Client: The target is a DUF3247 family protein from Xanthomonadaceae: MSREAPRVHVEAAALKRLEALALQLPQDAQVRLHLDDGSELCGLVSATPSVQAFYDADGREGMNAVLRLESFLDDGRAHAGGDHYLWLDRIRAVERLPNPSPPEPSTRRHPPDPNAPTRE

The starting minibinder is: SLKEEVYKLLEKIIEIMAEYLPEEEIEKLKEAYKNIPEEEFERVKEFAKNFLENYKNEGFTKNRIYYYYYKLLYLIDGTGSYYYLYKKSQ

Structure prediction before any mutation:
């Protein structure tokens, strides 16, 4: 019924930060995450996170978001399992990594950018 | 057996990936597949099942196919072409 989170946020600055983080995490982006404990996690964003209402352990309502990340490593080895789930408020910074595939021509049917690399 | 099951799953993955990847990349995968370490077969099975289930349910973009391709290579031989990104993250 109600969604639980370990932490929820109500301050305007915190909400603005959550929304800004979500904008850096579009589906299929490869990212390096810098977490609040100083660790890093790399992976592919499985779905754009959505800032939503949750309830904390004290029953307080506030905002947070869950990131689904197909992480590349788990405990220093290639990760074989499914997505990792982590709370957006744990993320200190997002670094966009190069896409695994080469750049593609625009699928929006715009004229090709003459400066864009052409790849398969 | 475990090995037979894994090889069957990997053949299905190669068929899917061949629709997206250049032949050279597919040949690299086929070659890596011949040298799967004994201790990795269970993890390769887990990867292959997740790949096939997710592909069936969601389909994949070319970007995601390349991601899984490099991840599978790294899982098998530990030195895949993506190592520089993920070694830095450790």
């Amino acid at each position: 019924m109600s969604r639980e989170a370990p932490r929820v946020h109500v301050e305007a600055a915190a909400l603005k930060r959550l929304e800004a983080l979500a904008l850096q995490l579009p589906q299929d982006a490869q990212v390096r995450l810098h977490l609040d404990d100083g660790s890093e996690l790399c992976g592919l964003v499985s779905a754009t996170p959505s800032v939503q209402a949750f309830y904390d352990a004290d029953g307080r309502e506030g905002m947070n978001a869950v990131l689904r990340l197909e992480s590349f490593l788990d405990d220093g080895r290639a990760h074989a399992g499914g997505d990792h789930y982590l709370w957006l408020d744990r993320i200190r910074a997002v670094e966009r990594l190069p896409n695994p595939s080469p750049p593609e021509p625009s699928t929006r049917r715009h004229p090709p950018d003459p400066n864009a690399p052409t790849r398969e | 057996s475990l090995k037979e099951e894994v090889y069957k799953l990997l053949e299905k993955i190669i068929e899917i990936m061949a629709e997206y990847l250049p032949e050279e990349e597919i040949e690299k995968l086929k070659e890596a597949y011949k040298n799967i370490p004994e201790e990795e077969f269970e993890r390769v099975k887990e990867f292959a099942k997740n790949f096939l289930e997710n592909y069936k349910n969601e389909g994949f973009t070319k970007n995601r196919i390349y991601y899984y391709y490099y991840k599978l290579l790294y899982l098998i031989d530990g030195t895949g072409s993506y190592y520089y990104l993920y070694k830095k993250s450790q």

Consultant: All the structures and binding outcomes here are computed, and none is measured.

Client: What happens with N63T and Y67L in helix 4?

Consultant: Predicted affinity decreases, and the mutant has no reliable pose. In the parent, the best design so far, Asn63 hydrogen-bonds to the target's Asp28 and Ser101. Tyr67 lies against the target's Leu44, Phe72 and Pro100 and hydrogen-bonds to its backbone. Either substitution could be responsible.

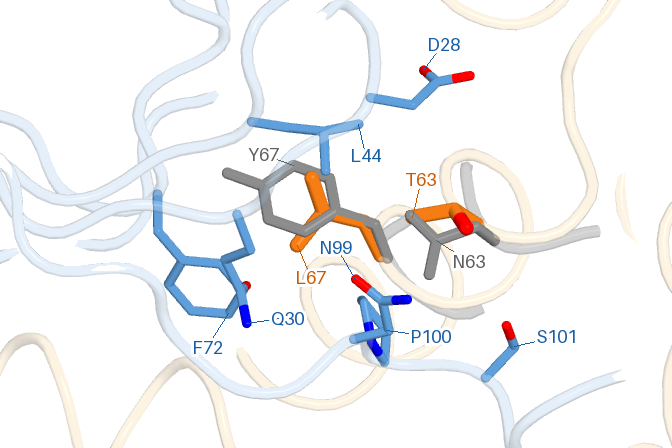
N63T and Y67L near the target's Asp28, Phe72 and Pro100, with old side chains gray, new ones orange and target residues blue. Here and below, any dashes link polar atoms that lie close in one sampled model; the discussion ignores those that don't recur across predictions.

Client: And S89H, in helix 5?

Consultant: It is predicted to bind more weakly, with no dependable placement. Ser89 only grazes the target's Arg32, so the contacts leave this unexplained.

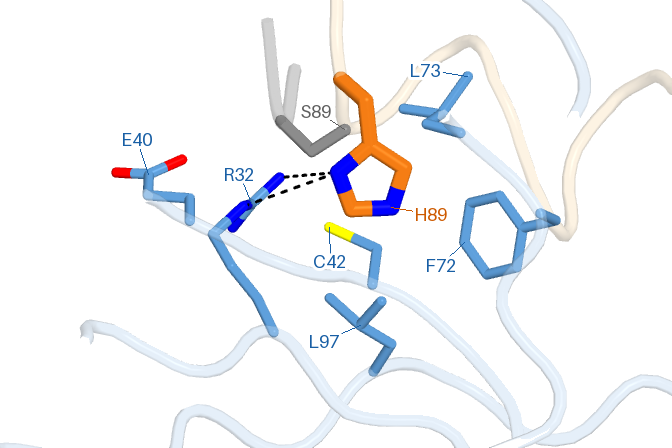
S89H near the target's Arg32 and Leu97.

Client: How about K71F with L85H?

Consultant: Predicted affinity is far lower, and the pose is uncertain. Leu85 is peripheral, but Lys71 forms a salt bridge with the target's Glu70 and hydrogen-bonds to the backbone of Ser71 and His79. Phenylalanine's side chain can do neither, a plausible cause that this pair cannot prove.

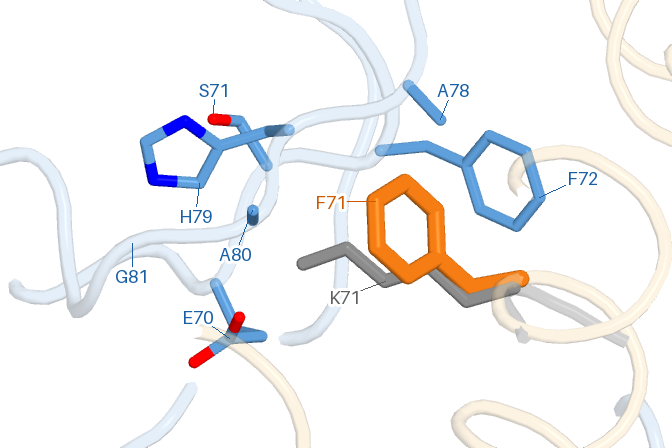
K71F beside the target's Glu70, Ser71 and His79.

Client: What does Y66M do?

Consultant: The modelled interface deteriorates sharply, leaving no trustworthy pose. Tyr66 rests on the target's Pro100, Ser101 and Pro102. Aromatic rings stack well on prolines, and flexible methionine probably cannot replace that flat face.

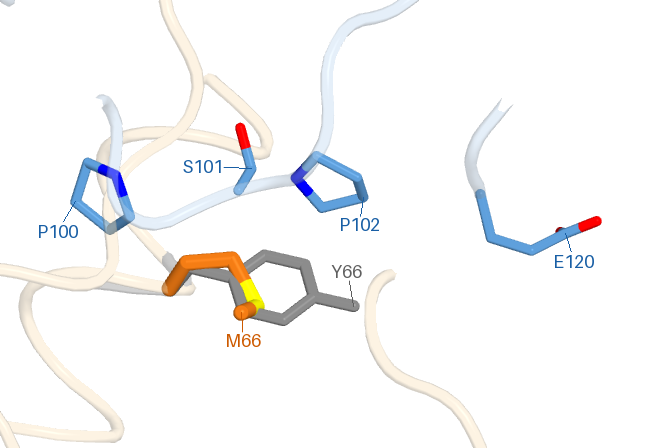
Y66M beside the target's Pro100, Ser101 and Pro102.

Client: What about R43N, in helix 3?

Consultant: It is far inferior by the score and has no convincing placement. Despite their like charges, Arg43 lies against the target's Arg77, and it hydrogen-bonds to the Ala78 backbone. Asparagine may be too short to do the same.

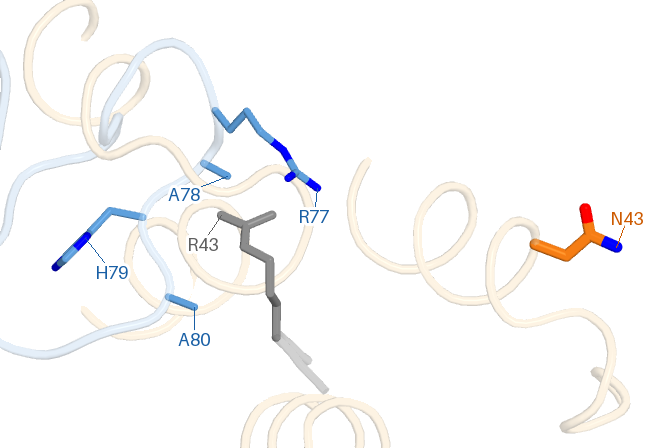
R43N near the target's Arg77 and Ala78.

Client: And E40L, in the same helix?

Consultant: Predicted affinity drops steeply, with no settled pose. Leucine cannot make Glu40's salt bridge to the target's Arg77, which suggests that the charge matters.

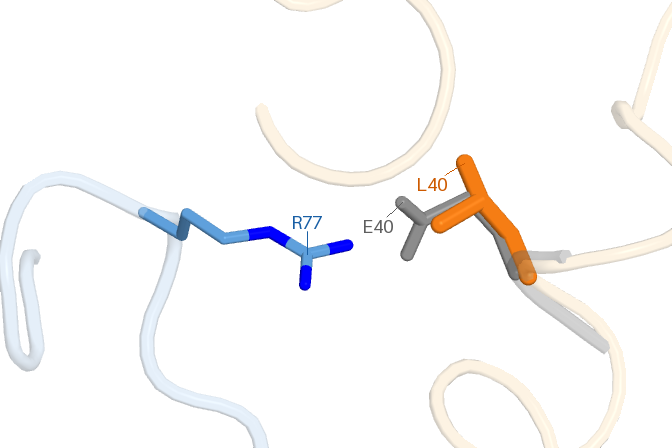
E40L beside the target's Arg77.

Client: How does Y68K fare?

Consultant: This mutant is predicted to bind more tightly and becomes the parent. Tyr68 merely rests against the target's Glu70, whereas Lys68 forms a salt bridge with it. The pose shifts, letting the binder's Arg64 pair with Glu70 too, while Asn63 loses its hydrogen bonds to the target's Ser101. Better charge matching probably outweighs that loss.

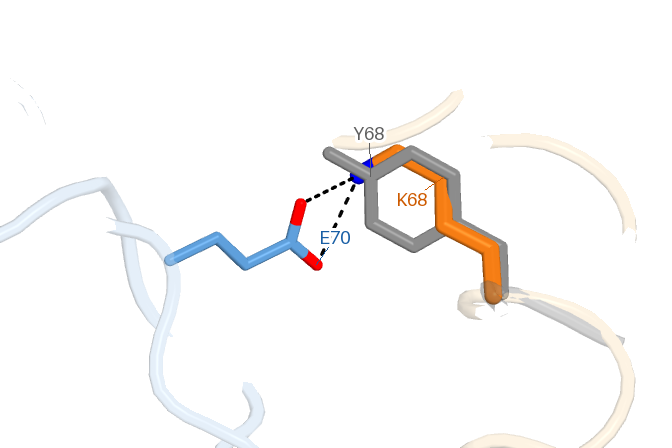
Y68K beside the target's Glu70.

Client: What about K28A in helix 2, with N63V?

Consultant: The modelled interface improves, and both carry forward. Lys28 sits near the target's like-charged Arg109, whereas Ala28 touches Arg108. In the shifted pose, Val63 gives up asparagine's hydrogen bond to the target's Asp28 backbone and nestles against Asp28, Leu44 and Pro100. Reduced repulsion, nonpolar packing or both may help.

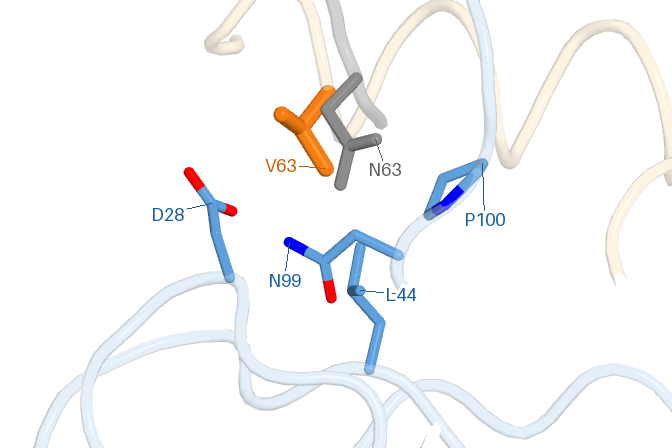
N63V among the target's Asp28, Leu44, Asn99 and Pro100.

Client: And E25M with E46F?

Consultant: Predicted affinity is lower. Met25 touches the target's Pro102 and Pro103 but loses Glu25's salt bridge to Arg108. Phe46 meets the target's Ala80 and Gly81, just as glutamate does. The pose moves, and the binder's Leu21 and Tyr66 leave Pro103 while its Asn50 loses a hydrogen bond to Ala80. Those indirect losses may be the cost.

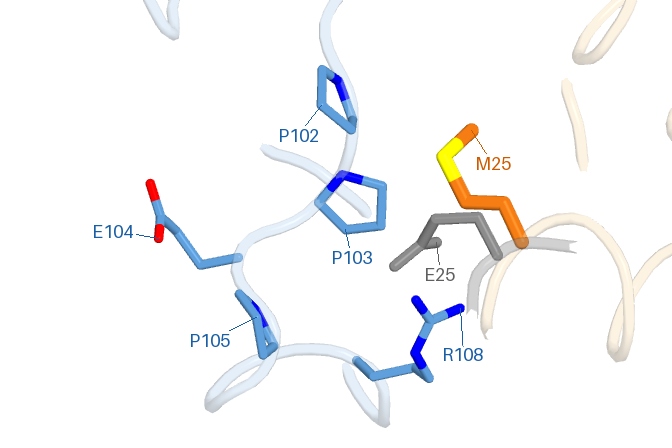
E25M near the target's Pro102, Pro103 and Arg108.

Client: What does E25Q do alone?

Consultant: Predicted affinity is essentially unchanged, so the parent stays. Gln25 still touches the target's Pro103 but loses Glu104 and the Arg108 salt bridge. That bridge therefore seems dispensable, and an unlikely explanation for the previous mutant.

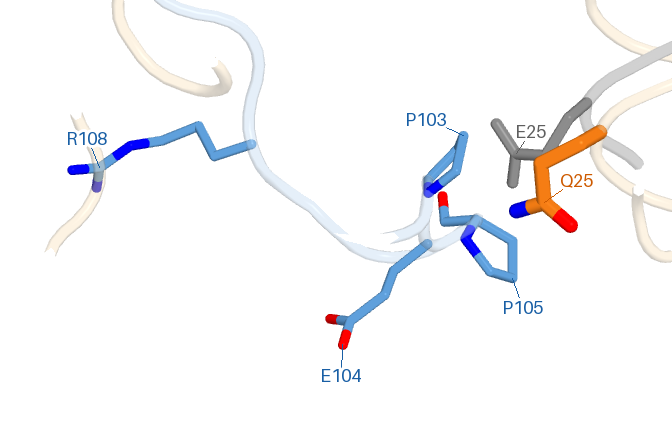
E25Q near the target's Pro103, Glu104 and Arg108.

Client: How about Y67N with L75A?

Consultant: The mutant is predicted to bind much more weakly, and its pose is unresolved. Asparagine lacks the ring that Tyr67 sets among the target's Leu44, Phe72 and Pro100, and alanine shortens Leu75's reach toward the target's Ala78. Both changes probably cost packing.

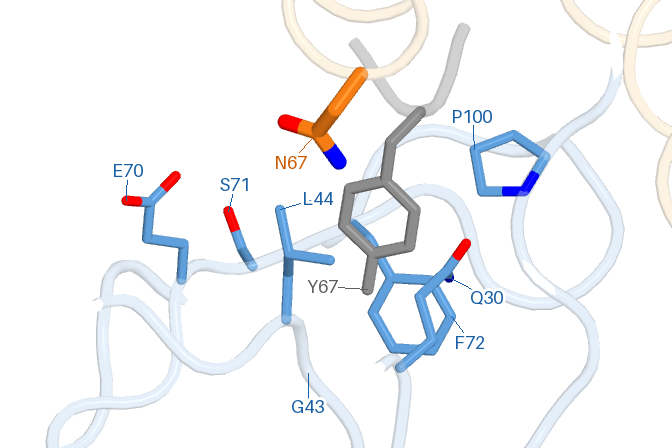
Y67N among the target's Leu44, Glu70, Phe72 and Pro100.

Client: And K87Y, in helix 5?

Consultant: By the score it is far inferior, with no credible pose. Lys87 only brushes the target's Asp113, too little contact to explain so large an effect.

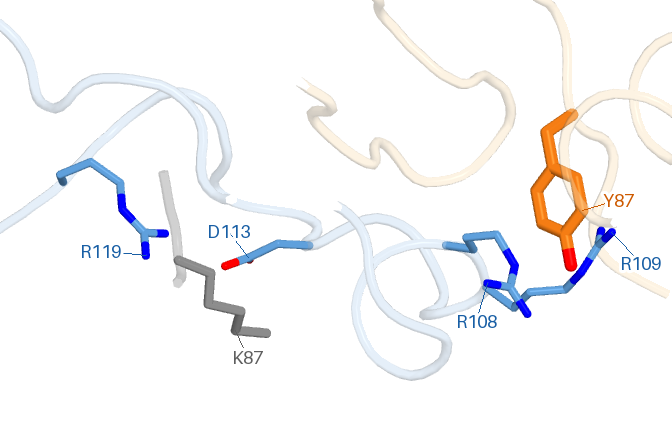
K87Y near the target's Arg109 and Asp113.

Client: What happens with T61S, Y67F and S89P together?

Consultant: Predicted affinity decreases greatly, and no reliable pose emerges. Serine retains a hydroxyl like the one on Thr61, which hydrogen-bonds to the target's Asp28. Phenylalanine lacks Tyr67's hydroxyl, the likely link to the target's backbone at Glu70 and Phe72. Ser89 has no lasting contact, but proline could disrupt its helix. The effects cannot be separated.

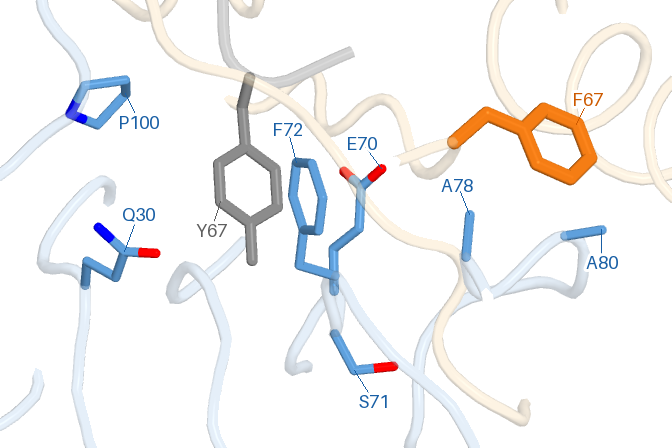
Y67F near the target's Glu70, Ser71 and Phe72.

Client: What about R64W?

Consultant: The modelled interface deteriorates badly, with the placement left in doubt. Arg64 forms salt bridges with the target's Asp28 and Glu70 and hydrogen-bonds to the Val45 backbone. Bulky, neutral tryptophan seems a poor match for this acidic site.

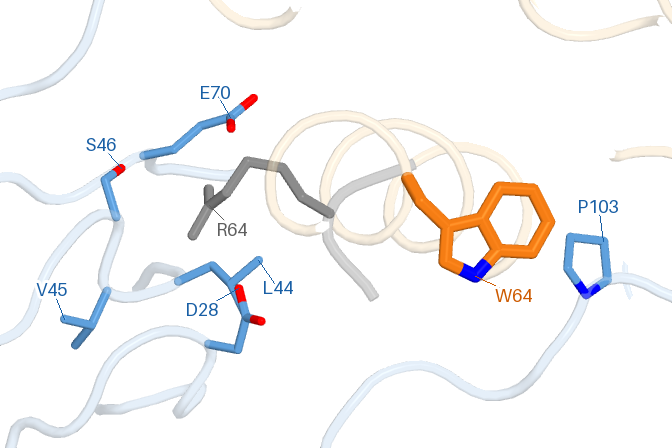
R64W near the target's Asp28, Val45 and Glu70.

Client: And E40Q with F47L?

Consultant: Predicted affinity is much lower. Gln40 loses the salt bridge to the target's Arg77 and finds no stable partner. Leu47 still touches the target's Ala80, but Phe47's backbone hydrogen bond to it is gone. The binder's Lys68 and Lys71 also lose packing against Glu70. The result echoes E40L, though F47L may contribute.

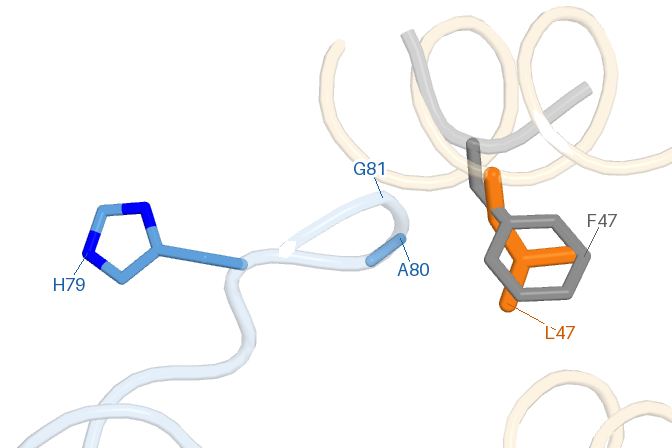
F47L beside the target's His79, Ala80 and Gly81.

Client: How do E46R and Y67V fare?

Consultant: Together they are predicted to bind far more weakly. The pose shifts, with Arg46 keeping glutamate's contacts to the target's Ala80 and Gly81. Val67 reaches the target's Leu44 and Pro100 but loses the packing and hydrogen bonds along Glu70 to Phe72, and the binder's Tyr70 leaves Phe72 too. That points toward Y67V without isolating it.

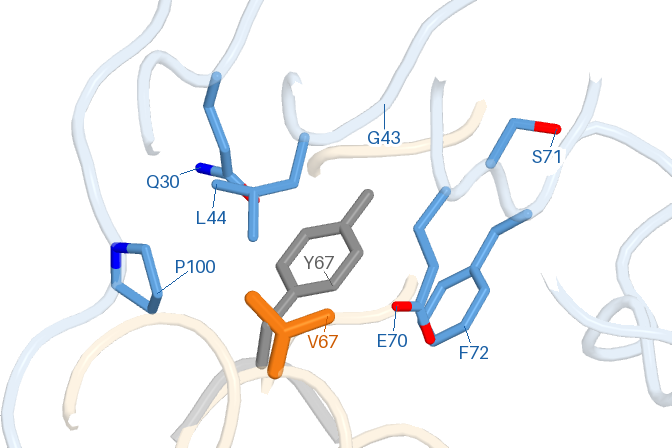
Y67V among the target's Leu44, Glu70, Phe72 and Pro100.

Client: What about A28E, T61S and L85K?

Consultant: Predicted affinity increases, and all three are kept. Glu28 trades alanine's contact with the target's Arg108 for a hydrogen bond to Ser106. Ser61 preserves the hydrogen bond to the target's Asp28. Leu85 skims the target's Phe72, and Lys85 only skims Glu104 to Ser106. As the pose shifts, the binder's Tyr83 gains packing against Phe72 and its Tyr74 hydrogen-bonds to the target's Pro117 backbone. No single substitution can take the credit.

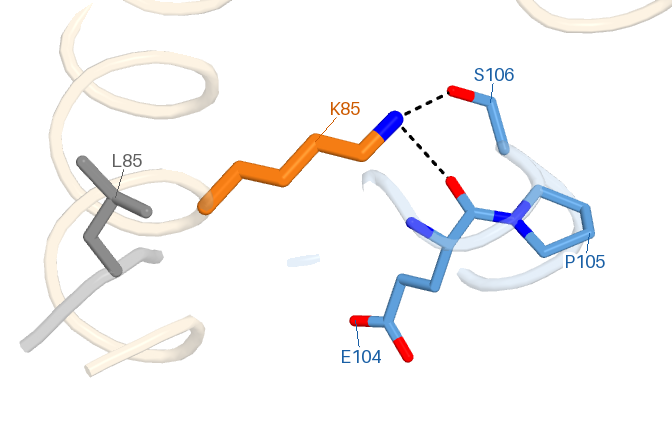
L85K near the target's Glu104, Pro105 and Ser106.

Client: Which design is best overall?

Consultant: That last mutant, which differs from the start by K28E, T61S, N63V, Y68K and L85K. Its predicted affinity is far higher than the starting design's, and its interface is modelled with confidence.

Its sequence is: SLKEEVYKLLEKIIEIMAEYLPEEEIEELKEAYKNIPEEEFERVKEFAKNFLENYKNEGFSKVRIYYKYYKLLYLIDGTGSYYYKYKKSQ

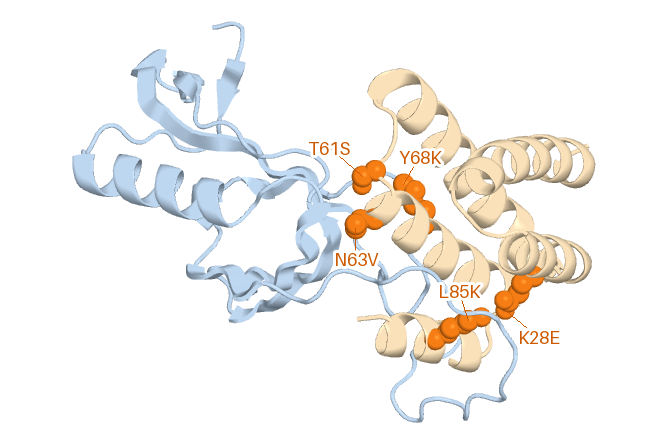
The final complex, with the target pale blue, the binder pale orange and side chains that differ from the start as orange spheres.

Client: What does this target want from a binder?

Consultant: The predictions favor a helix 4 that combines positive and aromatic side chains. The binder's Arg64, Lys68 and Lys71 pair with the target's Glu70, and Arg64 also with Asp28. Tyr66 covers the target's proline-rich loop, while Tyr67 supplies packing and hydrogen bonds around Phe72. Every mutant replacing Tyr67 scores lower, although each carries other substitutions.

On helix 3, they favor an acid at 40 and a long arginine at 43, both facing the target's Arg77. A small hydroxyl at 61, valine at 63 and a residue without positive charge at 28 also fit, on less direct evidence, and position 25 tolerates glutamine.

They disfavor removing the charges at 40, 64 or 71, shortening Arg43, or replacing Tyr66 or Tyr67. Even lightly contacting positions call for care, since S89H and K87Y both lower predicted affinity.